The target is a bacterial cobalamin adenosyltransferase.

Target sequence: MVTLADARRVIAAAEQKAGEIGQPMNIAVADAGGNLVAHVRMDGAWMGSVDISIKKAWTSRAFDIATKDLAPLSQPGKDFFGIHASNDGRVMIFAGGIPLKRDGQVVGAIGVSGGSGKQDHEVAEAGAKAF

Starting antibody Fv, numbered sequentially along each chain: VH: DVQLQESGPSLVKPSQTLSLTCSVTGDTSGFKFLSWIRKFPGNRLEYMGFVFGFGLTSYNPSLKSRISITRDTSKNQYYLDLNSVTTEDTATYYCANLLGSYWGQGTLVTVSA VL: DIVLTQSPATLSVTPGNSVSLSCRASQSVDDYLHWYQQKSHESPRLLIKYASKRASGIPSRFSGSGSGTDFTLSINSVETEDFGMYFCQQRYSSPSTFGGGTKLEIK

Structure prediction before any mutation:
């Protein structure tokens, strides 16, 4: 189970990485049900990335995959094209979402948005490692 | 931990259907993708395809007319069917998760008369 | 299909020395390039994901670098348990493909 203490630890690690790379981020942590546990918007982070970070966490838990890995499967002409229109538009098909695992089991996810896809994934990885 | 194990016949005759099962055990909550990969004599690996969630599939185009990957969620089992086999389908067959962090032990299938 | 060309095909090395293995893609795969080790009679083992990130439990003597089309797996101070086959895999474009492999063998 992802506790608030877990979420705060994950977010702190992600914030540190975001600071190191100089990119303000929105960082969200969701539990096993895909429900938001905690979110921060770093000063200077895009307001539009609030929702996106939450949806990246949701997507990553809903499909148990990093959104970076979902992206190439869901482009025009690929087998999963159209998935981004499902679930009332909640499915994010670009990097920044990563499942959180405990004892080999997915129990939640982190979602990061505010920079390039590579930056978002890197910040999400830093958070996930602290889980 | 998650464990994967392939099972099925080790010998199949040409023109028949090769049918294999991948059994997934352990903590399988959140295990939604299953891939099949085969290794030919001479160490060449071929990604055959995967099944996702409720039965969405992605197949290697070189196999798409012959391959079917399916899932039985009640049994945590995944199936590979490869139709109309020839001796060129002789290989060790593996199941693995999408990211390749879990692999079965592999099962050698020989196609011969 | 994206072709991954691994070189050299065979690499002979004395334990304790360091080696680099090459994987070149026929077109950009960004960082969706992964490395596996396969010893005789074993299943492949994921070593490096996304070009440079060590998989869980992989010793620090293994490292990966590159992006786009040119990728390198480095093994610092090769140990006797490292001998076997090494494969790269791209998961950027369907179908996913593997390189032809590099055999690492004792000199």
């Amino acid at each position: 189970m992802v506790t608030l203490a877990d979420a705060r630890r994950v977010i702190a690690a992600a914030e540190q990485k975001a600071g190191e790379i100089g990119q303000p981020m929105n960082i969200a942590v969701a539990d096993a049900g895909g429900n938001l546990v905690a979110h921060v918007r770093m000063d200077g982070a895009w307001m539009g990335s609030v929702d996106i970070s939450i949806k990246k966490a949701w997507t990553s838990r809903a499909f148990d995959i990093a959104t970076k890995d979902l992206a190439p499967l869901s482009q025009p002409g690929k087998d999963f094209f159209g998935i981004h229109a499902s679930n009332d538009g909640r499915v994010m098909i670009f990097a920044g979402g990563i499942p959180l695992k405990r004892d080999g089991q997915v129990v939640g996810a982190i979602g990061v948005s505010g920079g390039s896809g590579k930056q978002d994934h890197e910040v999400a990885e830093a958070g996930a490692k602290a889980f | 931990d998650v464990q994967l194990q392939e099972s099925g016949p080790s010998l199949v005759k040409p023109s028949q259907t090769l049918s294999l099962t991948c059994s997934v055990t352990g903590d399988t909550s959140g295990f939604k993708f299953l891939s099949w990969i085969r290794k030919f004599p001479g160490n060449r690996l071929e990604y055959m395809g995967f099944v996702f969630g409720f039965g969405l599939t992605s197949y290697n185009p070189s196999l798409k007319s012959r391959i079917s990957i399916t899932r039985d969620t009640s049994k945590n089992q995944y199936y590979l069917d490869l139709n109309s086999v020839t001796t060129e389908d002789t290989a060790t067959y593996y199941c693995a998760n999408l990211l390749g962090s879990y692999w079965g032990q592999g099962t050698l299938v020989t196609v011969s008369a | 299909d994206i072709v991954l060309t691994q070189s050299p095909a065979t690499l002979s090395v004395t334990p304790g020395n360091s080696v680099s293995l090459s994987c070149r893609a026929s077109q950009s795969v960004d960082d969706y390039l992964h490395w596996y080790q396969q010893k005789s009679h074993e299943s492949p083992r994921l070593l490096i994901k996304y070009a440079s990130k060590r998989a869980s439990g992989i010793p620090s003597r293994f490292s990966g670098s590159g992006s786009g089309t040119d990728f390198t797996l480095s093994i610092n101070s090769v140990e006797t348990e490292d001998f076997g086959m090494y494969f790269c895999q791209q998961r950027y474009s369907s179908p996913s493909t593997f390189g032809g492999g590099t055999k690492l063998e004792i000199k």

All structures and binding effects here are computational predictions, not experimental measurements.

The first design is heavy F31S/K32G. Phe31 only grazes the target's Asp64, while Lys32 forms a salt bridge with it, lies against target Phe63 and sits near the like-charged target Arg61. If you make these replacements, predicted binding stays put, so the starting design remains the reference. Ser31 brushes target Phe63 and Asp64, and Gly32 has no steady contact. Relief from the nearby arginine may offset the lost bridge.

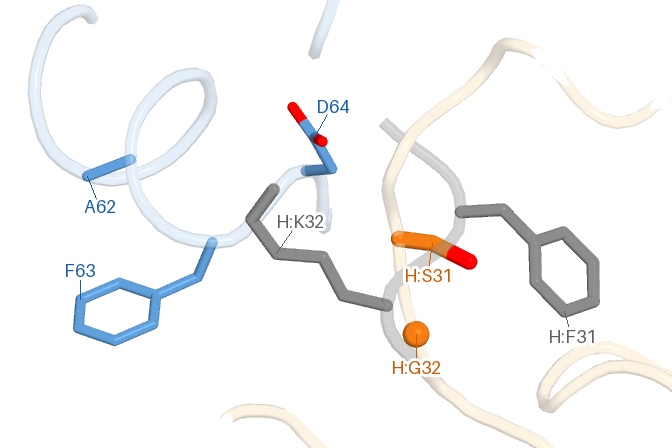
Heavy F31S/K32G beside target Ala62, Phe63 and Asp64, with old side chains gray, new ones orange and target residues blue. Here and below, any dashes link polar atoms that lie close in one sampled model; the text follows the consensus of the predictions, so the two can differ.

The next design joins heavy L56I/S58Y with light Y50W. Leu56 rests on target Phe80, Ser58 hydrogen-bonds to target Asp79, and Tyr50 lies against target Lys68 and Asp69, hydrogen-bonding to the latter. In the model, the combination seems to hurt binding badly. No reliable pose emerges. Larger rings may not fit where the two hydroxyls meet their aspartates, though no single replacement can be blamed.

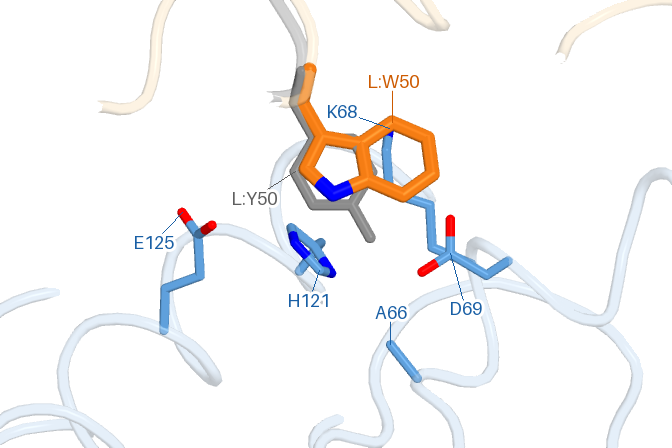
Light Y50W, overlaid on the earlier design's pose, with target Lys68, Asp69, His121 and Glu125.

Heavy F50V/light Y32H alters two aromatic residues. Phe50 covers target Leu73 and Phe80, while Tyr32 sits against target Lys68 and Pro72 and hydrogen-bonds to the Lys68 backbone. This variant's predicted grip is far looser than the reference's. Its position on the target is uncertain. Both new side chains are shorter and probably cover less nonpolar surface.

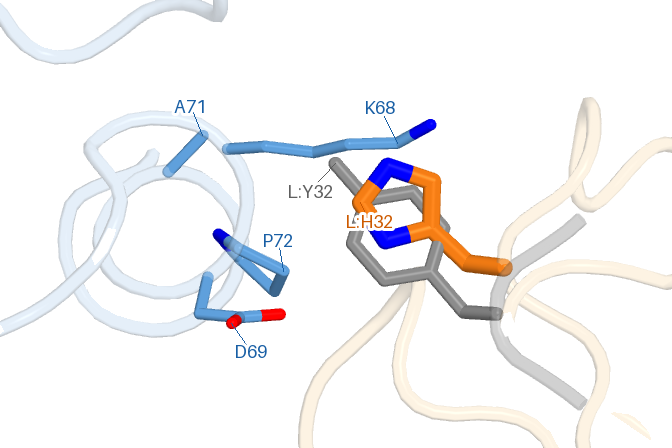
Light Y32H with target Lys68, Asp69, Ala71 and Pro72.

Heavy Y102L/light Y32R replaces the same light-chain tyrosine, along with a heavy CDR3 tyrosine that only skims target Gly104. The change hurts computed binding severely. The model cannot settle on a complex. Arginine lacks the ring and brings positive charge toward target Lys68, making it the likelier cause.

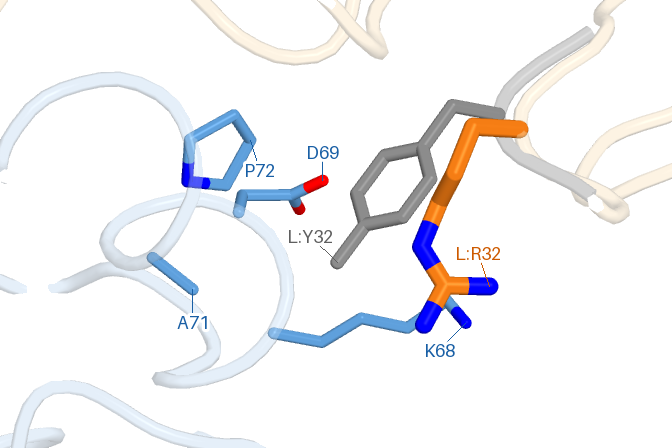
Light Y32R, overlaid on the earlier design's pose, with target Lys68, Asp69, Ala71 and Pro72.

Heavy F52L/light Y32F removes the hydroxyl from Tyr32 and the ring from Phe52, which lies against target Phe63 and Phe80. The predicted effect on binding is strongly unfavorable. Again there is no dependable pose. Histidine, arginine and phenylalanine all lack tyrosine's hydroxyl, suggesting that its bond to the target backbone matters, but each comes with a second replacement.

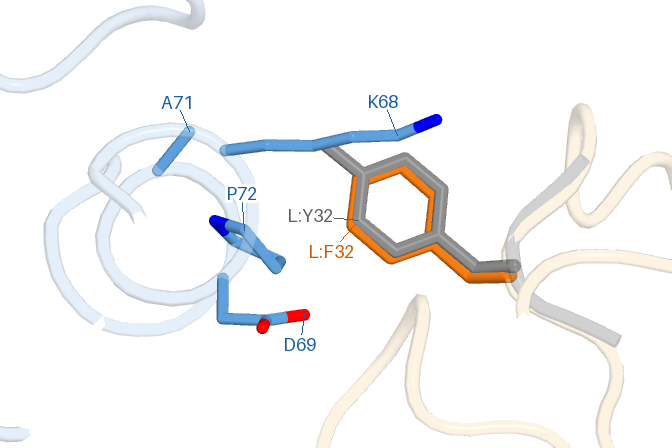
Light Y32F with target Lys68, Asp69, Ala71 and Pro72.

Heavy S58K/light R91V changes the partners of two target aspartates: Ser58 hydrogen-bonds to Asp79, and Arg91 forms a salt bridge with Asp69. With both replacements, predicted binding drops sharply. The binder finds no clear placement. Valine cannot pair with a charge, and lysine, although complementary to aspartate, may be too long for the serine's space.

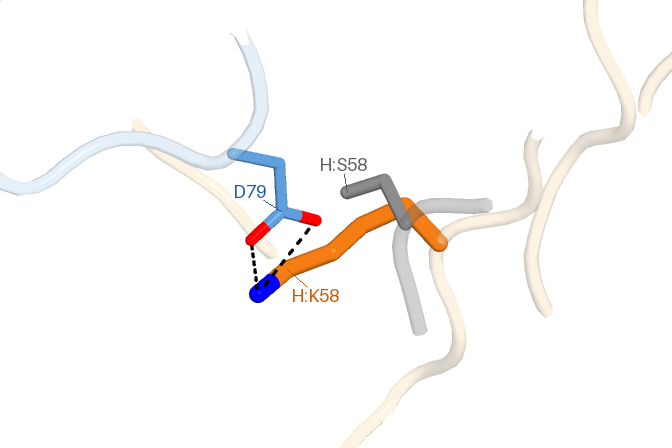
Heavy S58K with target Asp79.

Heavy L56G/S58G strips the CDR2 side chains that meet target Phe80 and Asp79. The pair seems very damaging to modelled binding, and the reference is still the starting design. No trustworthy complex results. Glycines offer neither a nonpolar side chain nor a hydroxyl, and may also loosen the loop.

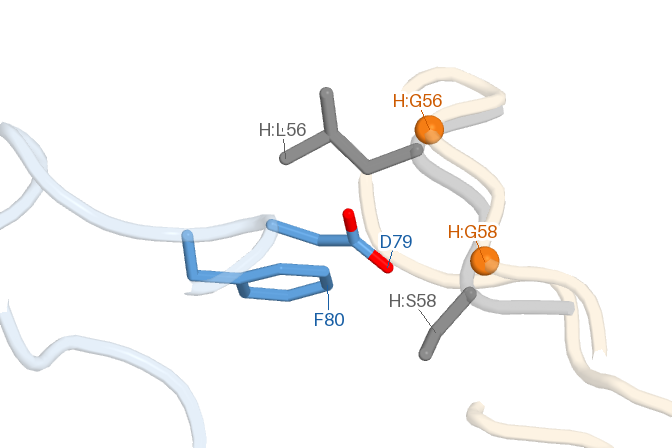
Heavy L56G/S58G, overlaid on the earlier design's pose, with target Asp79 and Phe80.

In light K53T/S93D, the outgoing Lys53 bridges to target Glu125 but sits near target Lys129, and Ser93 just reaches target Lys78. The predicted grip is tighter than before, and this design becomes the reference. Thr53 only brushes Glu125, while Asp93 gains a salt bridge with Lys78. Exchanging a bridge that comes with repulsion for one without it is a plausible reason, though the two contributions are not separated.

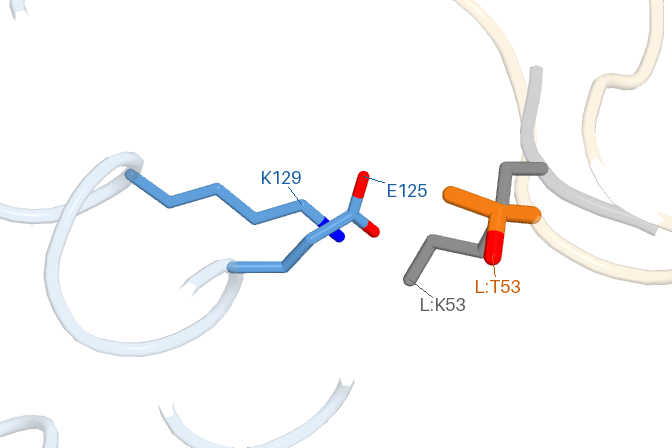
Light K53T with target Glu125 and Lys129.

Heavy F31S/K32G/F33P revisits CDR1. In the current reference, Phe31 has no steady contact, Lys32 meets target Phe63 and bridges to target Asp64, and Phe33 rests on target Ile65. The change helps predicted binding and is carried into the new reference. All three new residues lightly touch Asp64. Nearby, heavy Thr28 gains a hydrogen bond to target Gln105 as heavy Asp27 loses its contact there. Proline may favor a better loop shape, since F31S/K32G alone was neutral, but that comparison had a different light chain.

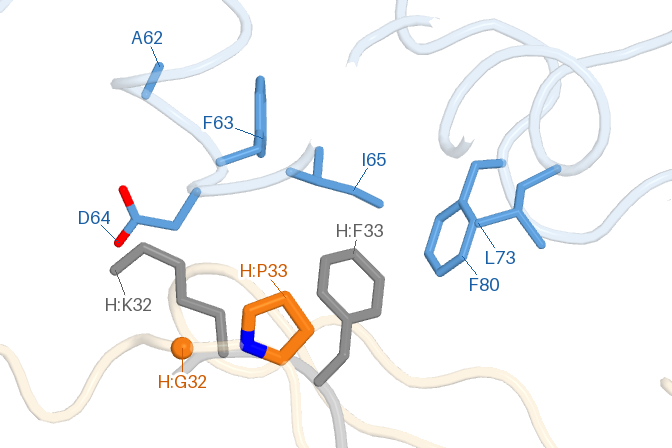
Heavy K32G/F33P with target Phe63, Asp64, Ile65, Leu73 and Phe80.

The next design combines heavy G26S/G53I with light Y92F. Gly26 skims target Asp103 and Gly104, Gly53 has no steady partner, and Tyr92 grazes target Pro72. The computed effect on binding is essentially nil, and the reference stands. Ser26 has no lasting contact, and Phe92 still grazes Pro72. Ile53 now leans on target Phe63 and heavy Thr28 on target Gln105, so added contact does not necessarily bring a gain.

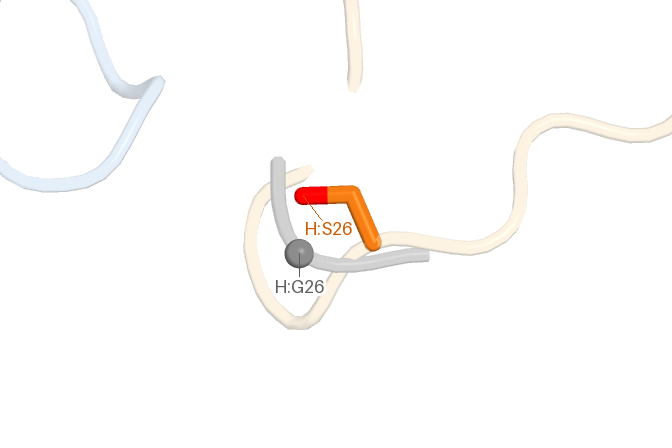
Heavy G26S, with no target residue close enough to be drawn.

Heavy G26T with light Y50K/Y92V changes two of those peripheral positions plus Tyr50, which lies on target Lys68 and hydrogen-bonds to target Asp69. If you make this set, predicted binding falls steeply. The pose becomes unreliable. Tyr50 has the most contact to lose, and a lysine there would give up the ring and face a like charge at Lys68.

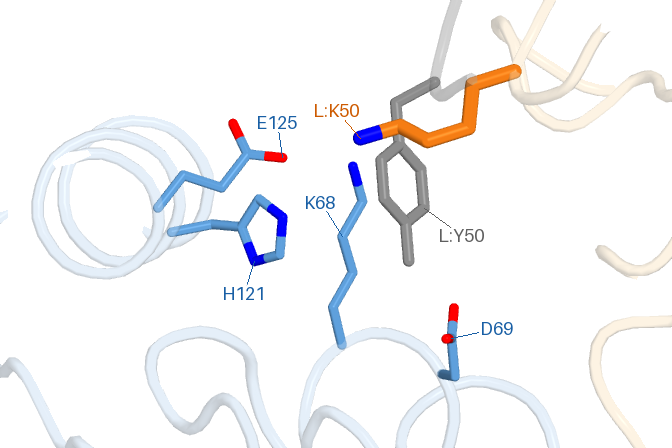
Light Y50K with target Lys68, Asp69, His121 and Glu125.

Heavy P33R/L56Q replaces the proline that brushes target Asp64 and the leucine on target Phe80. By prediction, this seems to hurt binding greatly. Arg33 lies against Asp64 and hydrogen-bonds to its backbone, and Gln56 still meets Phe80, but heavy Thr28 loses its bond to target Gln105. CDR1 may depend on the proline for its shape, and a polar amide is probably a poorer partner for Phe80.

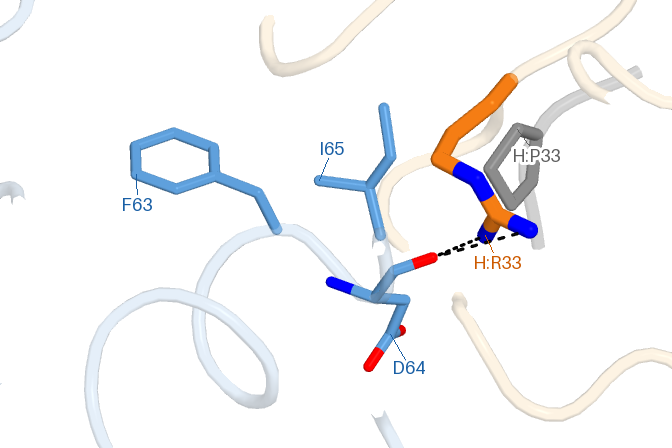
Heavy P33R with target Phe63, Asp64 and Ile65.

Heavy L56Y/L99M with light Y50S alters Leu56 on target Phe80, Leu99 at the edge of target Asp69, and Tyr50 against target Lys68 and Asp69. The modelled grip is much looser than the reference's. Tyr56 keeps contact with Phe80 and Met99 settles against Asp69, but Ser50 hardly reaches Lys68 and loses the hydrogen bond. Light Lys49 also loses its salt bridge with target Glu125. Together with the tryptophan and lysine variants, this suggests that light position 50 needs a hydroxyl at tyrosine's reach.

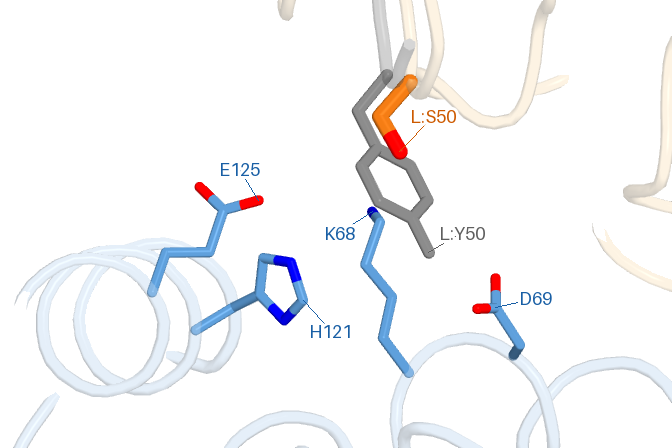
Light Y50S with target Lys68, Asp69, His121 and Glu125.

Heavy T28S/L98F changes the threonine that hydrogen-bonds to target Gln105 and a CDR3 leucine resting on target Ile65. The change helps computed binding, making this the reference. Ser28 only brushes target Gly104 and Gln105, and heavy Phe52 loses contact with target Phe63, but Phe98 spans target Ile65 and Asp69. The larger ring probably fills this space better, although it is not tried alone.

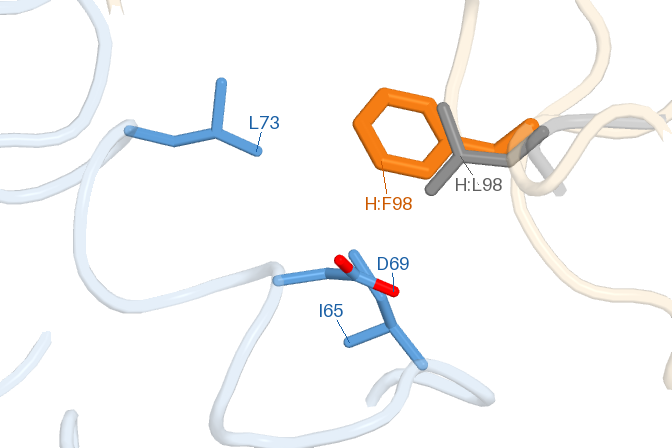
Heavy L98F with target Ile65, Asp69 and Leu73.

Heavy G55D/light S94E puts acids at two positions with no steady target contact. The predicted effect on binding is negligible, and the reference is unchanged. Asp55 finds no partner, while Glu94 lies on target Leu73 but near the like-charged target Asp79. Heavy Phe98 also reaches Leu73, and heavy Phe52 takes over from heavy Phe54 at target Phe63. The added packing and the repulsion may cancel.

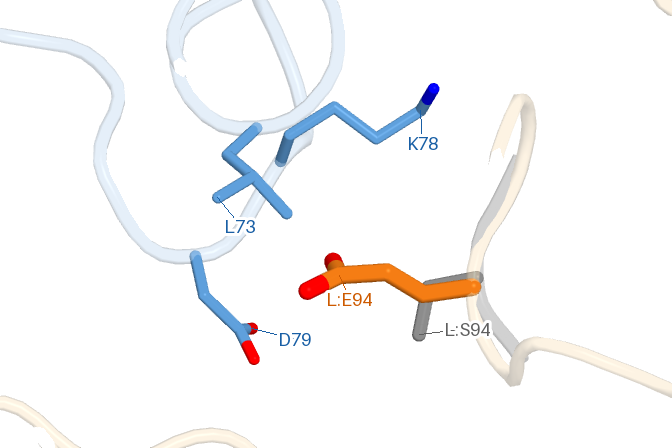
Light S94E with target Leu73, Lys78 and Asp79.

The best design carries heavy T28S/F31S/K32G/F33P/L98F and light K53T/S93D. It has a confidently modelled interface and is predicted to bind far better than the start.

Final sequence: VH: DVQLQESGPSLVKPSQTLSLTCSVTGDSSGSGPLSWIRKFPGNRLEYMGFVFGFGLTSYNPSLKSRISITRDTSKNQYYLDLNSVTTEDTATYYCANFLGSYWGQGTLVTVSA VL: DIVLTQSPATLSVTPGNSVSLSCRASQSVDDYLHWYQQKSHESPRLLIKYASTRASGIPSRFSGSGSGTDFTLSINSVETEDFGMYFCQQRYDSPSTFGGGTKLEIK

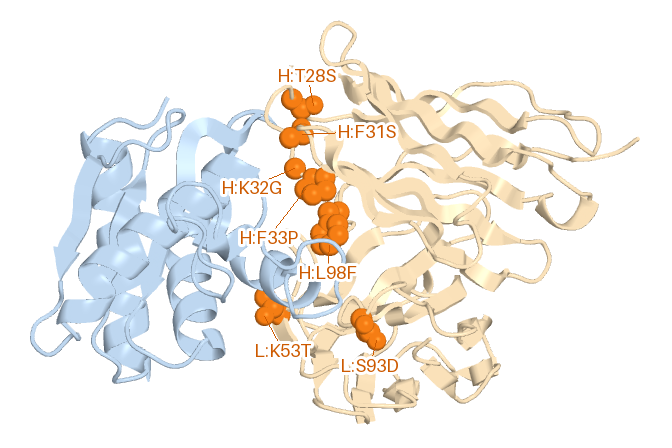
The final complex, with the target pale blue, the binder pale orange and side chains that differ from the start as orange spheres.

The predictions favor nonpolar cover over the target's Phe63, Ile65, Leu73 and Phe80. Heavy Phe50, Phe52 and Leu56 gather around Phe80, with Phe50 also on Leu73. Heavy Phe54 meets Phe63, and heavy Pro33 and Phe98 meet Ile65. They also favor well-placed hydroxyls: light Tyr32 at the backbone of target Lys68, light Tyr50 at target Asp69, and the small heavy Ser58 at target Asp79. Around these, complementary charges pair light Asp30, Asp31 and Asp93 with target Lys118, Lys68 and Lys78, and light Lys49 with target Glu125.

The main things to avoid are replacements at light Tyr32 or Tyr50 and heavy Leu56 or Ser58. Every design that alters one is predicted to bind far worse, though none does so in isolation. Shrinking heavy Phe50 or Phe52 and removing light Arg91 are suspect on thinner evidence. Salt bridges that start out beside a like charge, as at heavy Lys32 and light Lys53, appear dispensable.